The target is the polyhydroxyalkanoic acid system protein from Burkholderiales.

Target sequence: MSDIRIRREHDLGLDVARAVADDWAEQCRTQFDMQCRIVRGESSDTVEFRRSGVNGRLVVAADHFDLDAKLGFLLGAFSKTIEREIRSNLDQQLARHAGDAKKSG

Starting minibinder: QKLSKKAIKEIAIIILIIINVIAIMTAAAIYSRRRREHEHEHEHEHEESKEEIVEKIVEMANRQYPPAKRLLLRFIEEAKKKQQQ

Modelled complex:
Amino acid sequence: MSDIRIRREHDLGLDVARAVADDWAEQCRTQFDMQCRIVRGESSDTVEFRRSGVNGRLVVAADHFDLDAKLGFLLGAFSKTIEREIRSNLDQQLARHAGDAKKSG
Amino acid sequence: QKLSKKAIKEIAIIILIIINVIAIMTAAAIYSRRRREHEHEHEHEHEESKEEIVEKIVEMANRQYPPAKRLLLRFIEEAKKKQQQ
Repeated sequence: MSDIRIRREHDLGLDVARAVADDWAEQCRTQFDMQCRIVRGESSDTVEFRRSGVNGRLVVAADHFDLDAKLGFLLGAFSKTIEREIRSNLDQQLARHAGDAKKSG
Repeated sequence: QKLSKKAIKEIAIIILIIINVIAIMTAAAIYSRRRREHEHEHEHEHEESKEEIVEKIVEMANRQYPPAKRLLLRFIEEAKKKQQQ
């Protein structure tokens, strides 16, 4: 059971997507003292990340990212509110960019 | 019961981690969409290395931080209010 489940589609291809995820994992390891374990696959990678208060996985594929994360007990009490606010903020940003894309049509 | 400075800092770090990964995922999607649209109109296509693409995606995600930081501060403030009730 996860508190946060988010999918984003892209067309970067696995090699570039892998590089993006590896950069993220290194930043988290150094900045947030997070344990990251990368499981390489032929068609996708899984970045398993863990620290006090959060555990999760980022699936890295040629055409999408899948995030699945569980928050700690105290933060988990706020998880639905936190997810809704984060999603609403990012959806507003995506709507602005979608408007820019329609400009050419 | 009052949240310690350490507990508030830990909650903030966790929220920042989540916002950061979502921002990276979203930036990748936006970059990919914009790159596809420009392929129809390219006269001088710049071939970007993998490293250049990663840097652009990270930079785009970092521009999302100011709105996300304000949201994080609001959640911290709300958590403090619940402790003081």

All structures and outcomes here are computed predictions, plausible but untested by experiment.

Is the variant with Q64K, in a binder loop, predicted to bind worse than the starting design? No, they are comparable. Glutamine only grazes the target's Gln93 and His97, whereas lysine lies against both and hydrogen-bonds to His97. The closer contact brings no clear benefit, so the starting sequence remains the working design.

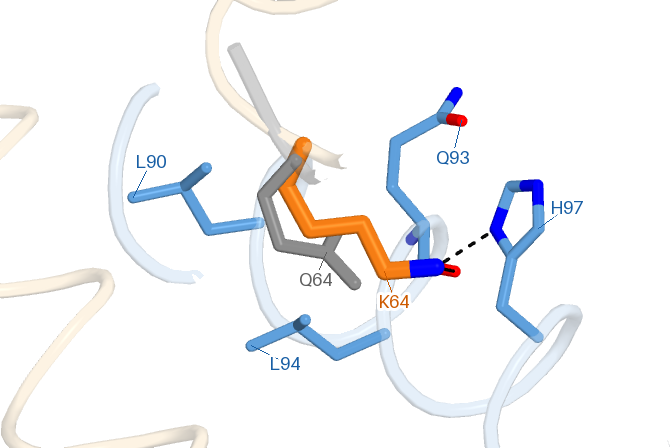
Q64K is shown near the target's Gln93 and His97, with the old side chain gray, the new one orange and target residues blue. The close-ups each come from a single predicted structure, whose polar contacts are dashed; a bond that most other predictions lack is treated as absent in the text.

Does A28P, in the binder's first helix, improve predicted affinity? No, it is expected to be far poorer. Alanine rests against the target's Phe65, and the proline variant cannot be placed on the target reliably. Proline lacks the backbone NH that a helix needs for hydrogen bonding, so it probably distorts this one.

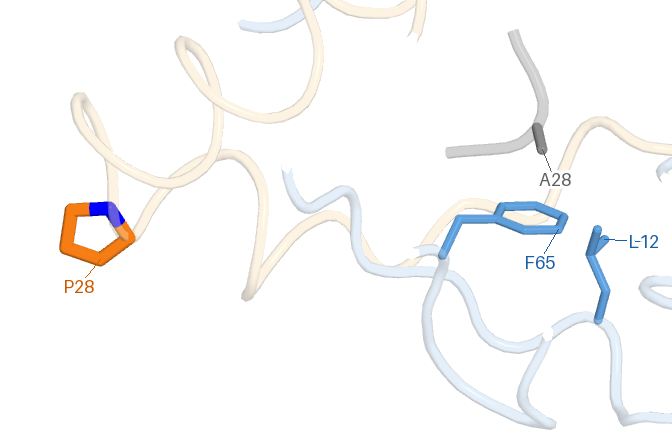
A28P is laid onto the earlier pose, beside the target's Leu12 and Phe65.

Would P67A, in the third helix, make a stronger or a weaker candidate? Neither; its predicted binding is equivalent. Proline brushes the target's Asn89 and Gln93, and alanine brushes only Gln93, so there seems little to lose. The binder's Ile15 also leaves the target's Leu75 without evident cost.

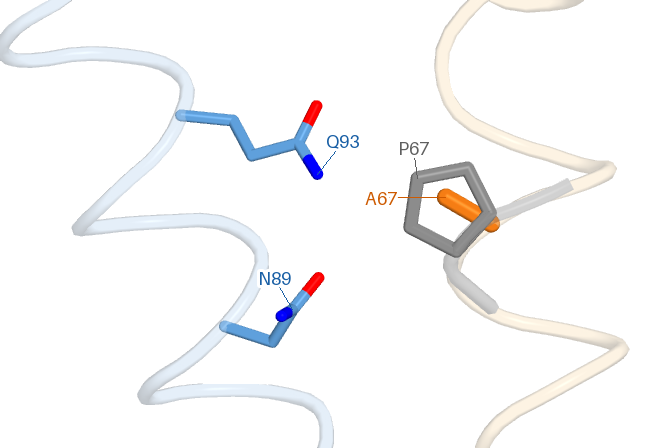
P67A is shown with the target's Asn89 and Gln93.

Can you say whether V58Q, in the second helix, raises binding? It doesn't; predicted binding is flat. Valine skims the target's Asp23 and Gln27, while glutamine hydrogen-bonds to Asp23, and the binder's Phe75 loses contact with the target's Glu85. A new hydrogen bond may gain little when both partners must give up water to make it.

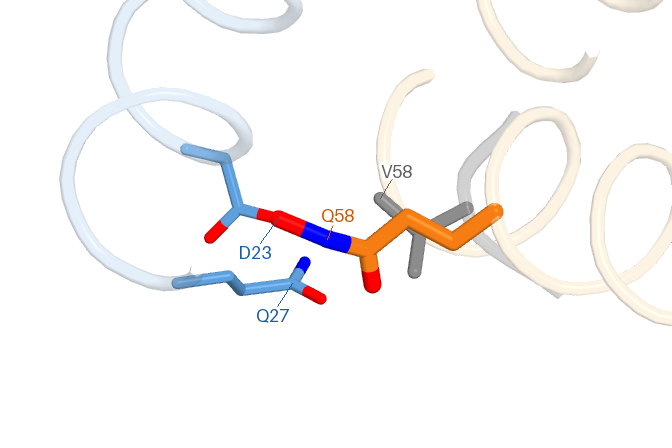
V58Q appears beside the target's Asp23 and Gln27.

Is the candidate with L71P, in the third helix, worse at binding? No, the predictions are comparable. Leucine lies against the target's Glu85 and Ile86, and proline keeps only Glu85. The binder's Ile15 and Phe75 lose contacts too, but its Arg74 gains a salt bridge to Glu85, which may compensate. The working design is still unchanged.

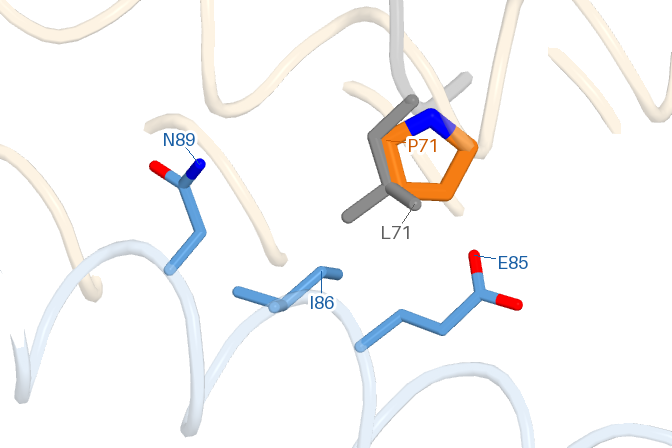
L71P is shown with the target's Glu85, Ile86 and Asn89.

Does T26D, in the first helix, give better affinity? Yes, predicted affinity is better. Threonine hydrogen-bonds to the target's Arg8 and touches its Leu94, whereas negatively charged aspartate forms a salt bridge with that arginine. The binder's Ile24 and Ala28 also gain contact with the target's Val20 and His10, respectively. Meanwhile, the binder's Asn20 loses its hydrogen bond to the target's Trp24, and the binder's Ile22 and Phe75 give up some packing. The charge pairing plausibly drives the gain, though these shifts may contribute. T26D joins the working design.

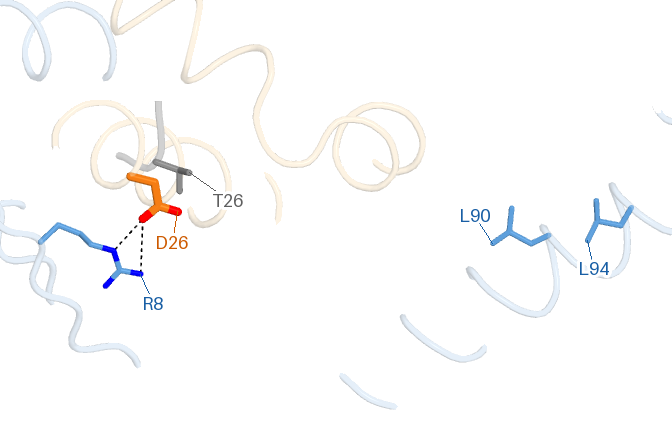
T26D is shown with the target's Arg8, Leu90 and Leu94.

Would adding N20L, in the same helix, make a stronger or a weaker candidate? Far weaker, by prediction. Asparagine now only grazes the target's Trp24 and Phe32. Leucine settles against Phe32, while the binder's Ala28 parts from the target's His10. Leucine beside an aromatic ring looks chemically reasonable, and these contacts do not explain so large a drop.

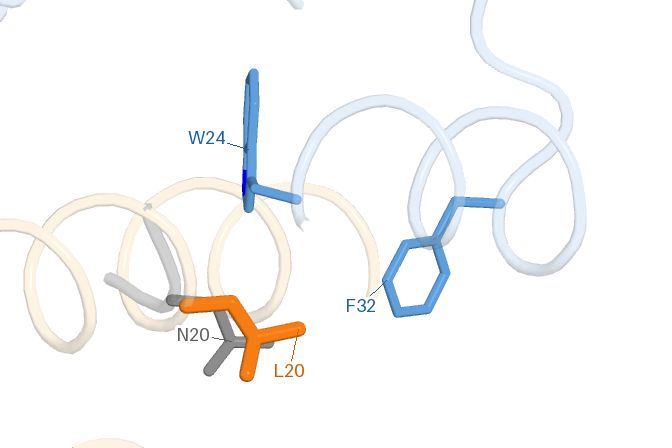
N20L is shown near the target's Trp24 and Phe32, with the old binder laid onto the new pose.

Does I24Y, a turn further along, raise binding? It doesn't; it lowers predicted binding. Isoleucine nestles against the target's Val20 and Trp24. Tyrosine keeps Trp24 and hydrogen-bonds to the target's Asp23 and Gln27, but gives up Val20. The binder's Asn20 regains its hydrogen bond, while its Ala28 and Ile53 lose the target's His10 and Val16. The larger ring may disturb packing that the polar contacts cannot replace.

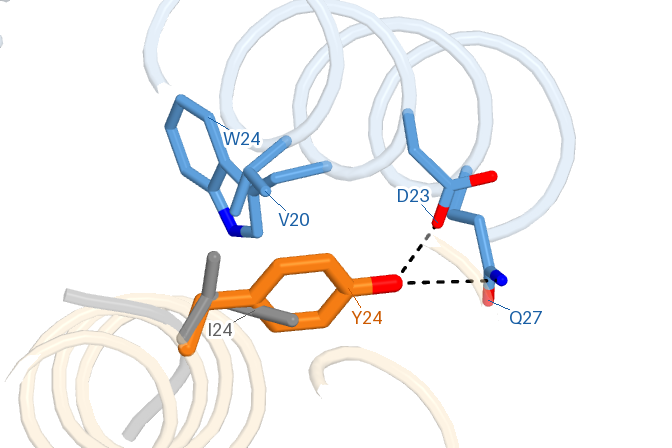
I24Y is shown with the target's Val20, Asp23, Trp24 and Gln27, the old binder overlaid on the new pose.

Is the candidate with S32K, also in the first helix, worse at binding? Yes, it is predicted to be much worse. Serine touches the target's His10 and hydrogen-bonds to both the backbone and side chain of its Asp11. Lysine touches both residues without those bonds, and the binder's Arg36 loses its salt bridge to Asp11. Contact gained between the binder's Phe75 and the target's Phe78 does not make up for this. A short, well-placed hydroxyl seems to suit this spot better than a long, positive side chain.

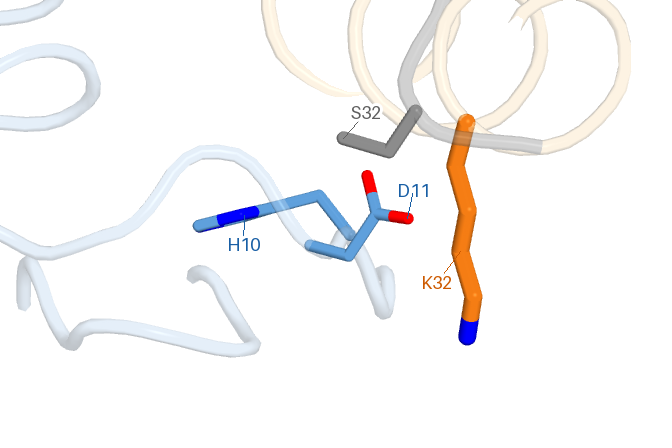
S32K is shown at the target's His10 and Asp11, with the old binder laid onto the new pose.

Does V21A, midway along the first helix, give better affinity? No, predicted affinity is about equal. Valine meets the target's Trp24, Leu58 and Leu67, and the shorter alanine loses only Leu58. This hydrophobic pocket apparently tolerates a smaller occupant, but the working design keeps valine.

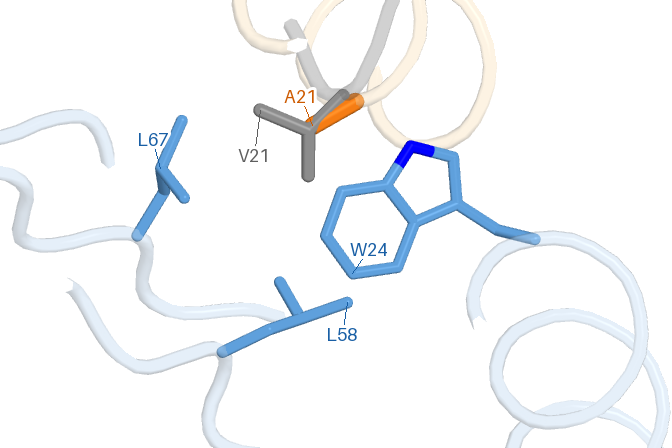
V21A appears among the target's Trp24, Leu58 and Leu67.

Would F75N, in the third helix, strengthen or weaken binding? Neither, the predictions suggest. Phenylalanine has no lasting target contact in the working design, and asparagine finds none, which probably explains why such different side chains are interchangeable.

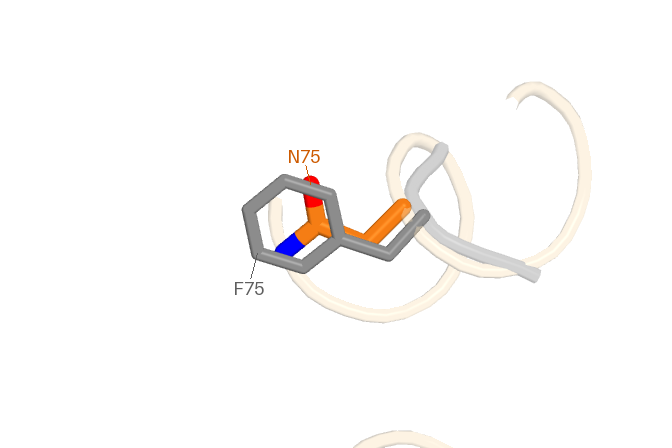
F75N is shown with the old binder laid onto the new pose and no target residue close enough to draw.

Can you say whether P67K, in the third helix, raises binding? It does, by prediction. Neither proline nor lysine holds a steady contact with the target, so contacts do not explain the gain. Alanine here made no difference in the starting design, which hints that lysine's charge or length matters more than removing proline. The working design now carries T26D and P67K.

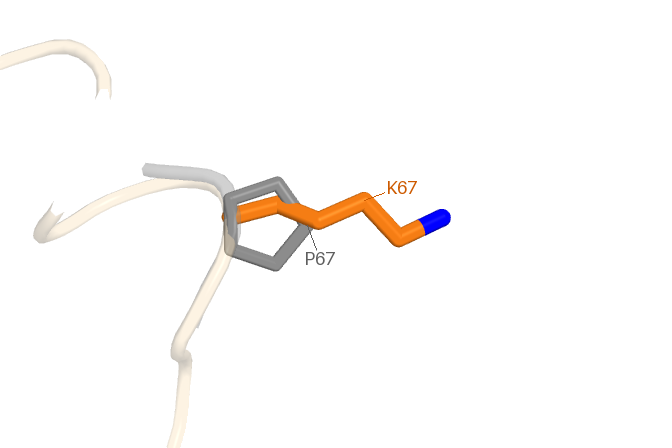
P67K is shown with the old binder overlaid on the new pose and no target residue within drawing range.

Is the candidate with I18R, in the first helix, worse at binding than this working design? Yes, it is predicted to be worse. Isoleucine touches the target's Ile4. Arginine keeps that contact, reaches the target's Leu71 and forms a salt bridge with its Glu83. Among other shifts, the binder's Ile14 and Ile17 gain contacts, but its Ile11 leaves the target's Phe78 and its Ser32 loses a hydrogen bond to the target's Asp11. Putting a charge among hydrophobic residues may cost more than the salt bridge returns.

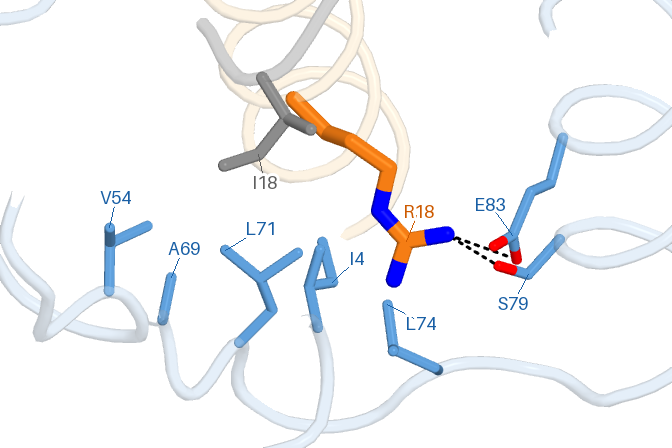
I18R is shown with target residues including Ile4, Leu71 and Glu83.

Does A7E, early in the first helix, give better affinity? No, computed affinity is about the same. Neither side chain engages the target steadily. Elsewhere, the binder's Ile15 gains the target's Ile86, the binder's Ile11 loses the target's Phe78, and the binder's Lys69 nears the target's like-charged Arg87. These shifts may be minor or may cancel, and alanine stays.

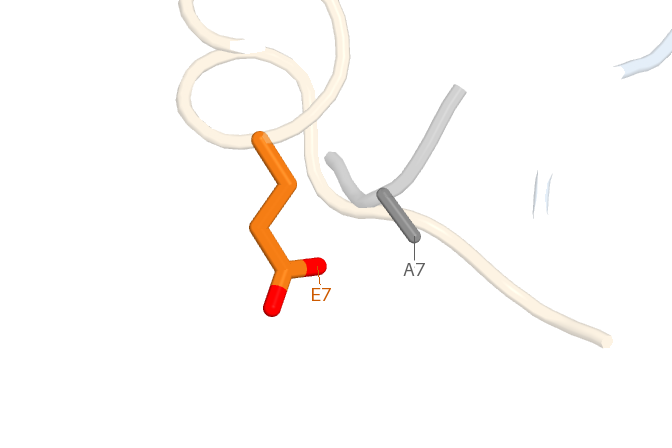
A7E is shown with the old binder laid onto the new pose and no target residue near enough to draw.

Would L73D, in the third helix, make a stronger or a weaker candidate? Weaker, according to the prediction. Neither residue keeps contact with the target, yet the binder's Ile11 and Ile15 both come away from the target's Phe78. The effect seems indirect: leucine may help hold the binder's helices together in a way that charged aspartate cannot.

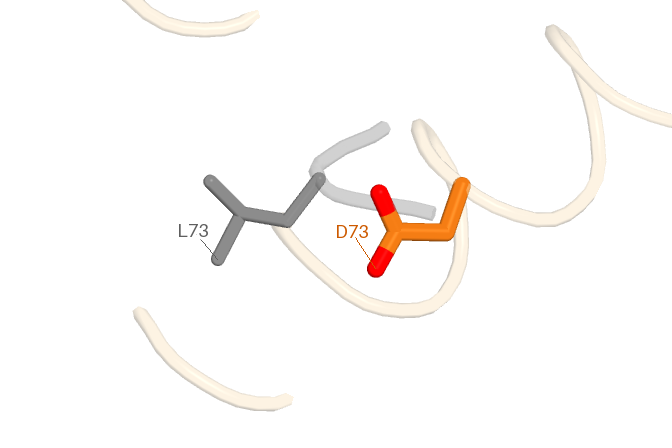
L73D is shown with the old binder overlaid on the new pose and no target residue in range.

Does I15F, in the first helix, raise binding? It doesn't; modelled binding stays level. Isoleucine rests against the target's Phe78 and Ile82, and phenylalanine also reaches the target's Leu71 and Ser79. There seems to be room for a ring, but the broader contact brings no advantage, so isoleucine remains.

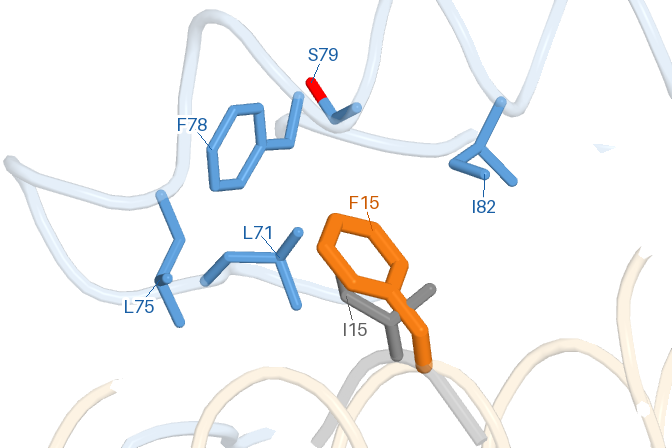
I15F appears among the target's Leu71, Leu75, Phe78, Ser79 and Ile82.

Is the candidate with V21Y, in the first helix, worse at binding? Yes, predicted binding is far worse. Tyrosine keeps valine's contacts with the target's Trp24, Leu58 and Leu67, adds its Ile6 and Phe65, and hydrogen-bonds to the Ile6 backbone. However, the binder's Ile22 loses the target's Leu67, and the binder's Met25 loses the target's Arg7 and Leu58. Since alanine was tolerated here, the likely trouble is a bulky ring crowding its neighbours out of place.

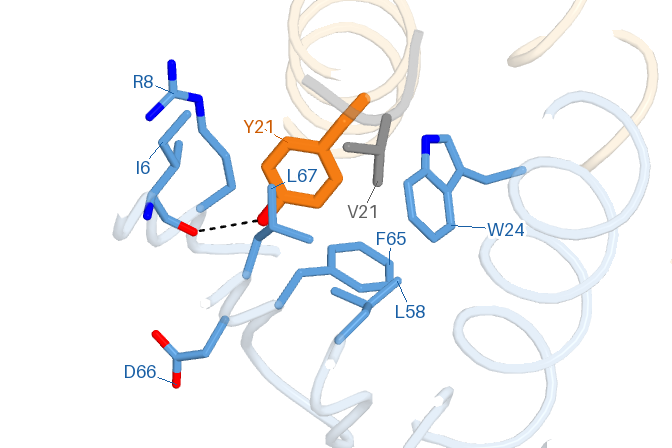
V21Y is shown with target residues including Ile6, Trp24, Leu58, Phe65 and Leu67.

The best design carries T26D and P67K, has a confidently modelled interface, and is predicted to bind far better than the start.

Final sequence: QKLSKKAIKEIAIIILIIINVIAIMDAAAIYSRRRREHEHEHEHEHEESKEEIVEKIVEMANRQYPKAKRLLLRFIEEAKKKQQQ

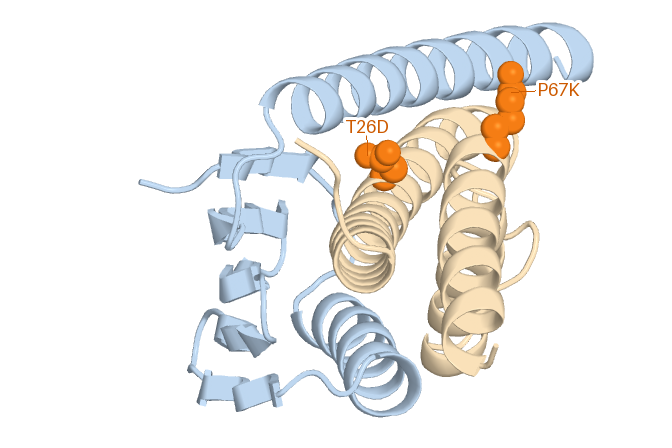
The final complex is shown with the target pale blue, the binder pale orange and the side chains changed by T26D and P67K as orange spheres.

For this target, the predictions favor a binder whose first helix carries most of the interface on hydrophobic side chains. The binder's Ile11, Ile15 and Ile19 cover the region around the target's Phe78 and Ile82, while the binder's Val21, Ile22 and Met25 fill the surface formed by the target's Ile6, Trp24, Leu58 and Leu67. From the second helix, the binder's Val54 and Ile57 add packing around the target's Val20. Binder position 21 does best small and nonpolar, position 24 prefers isoleucine to tyrosine, and position 15 accepts isoleucine or phenylalanine.

Among the binder's polar residues, the predictions favor aspartate at 26 facing the target's Arg8, serine at 32 bonding to the target's Asp11 and, for less clear reasons, asparagine at 20 and lysine at 67. They argue against proline at 28, arginine at 18, a bulky ring at 21, lysine at 32 and aspartate at 73. Extra contacts at a changed position are a poor guide on their own, so check what the rest of the interface gives up to make them.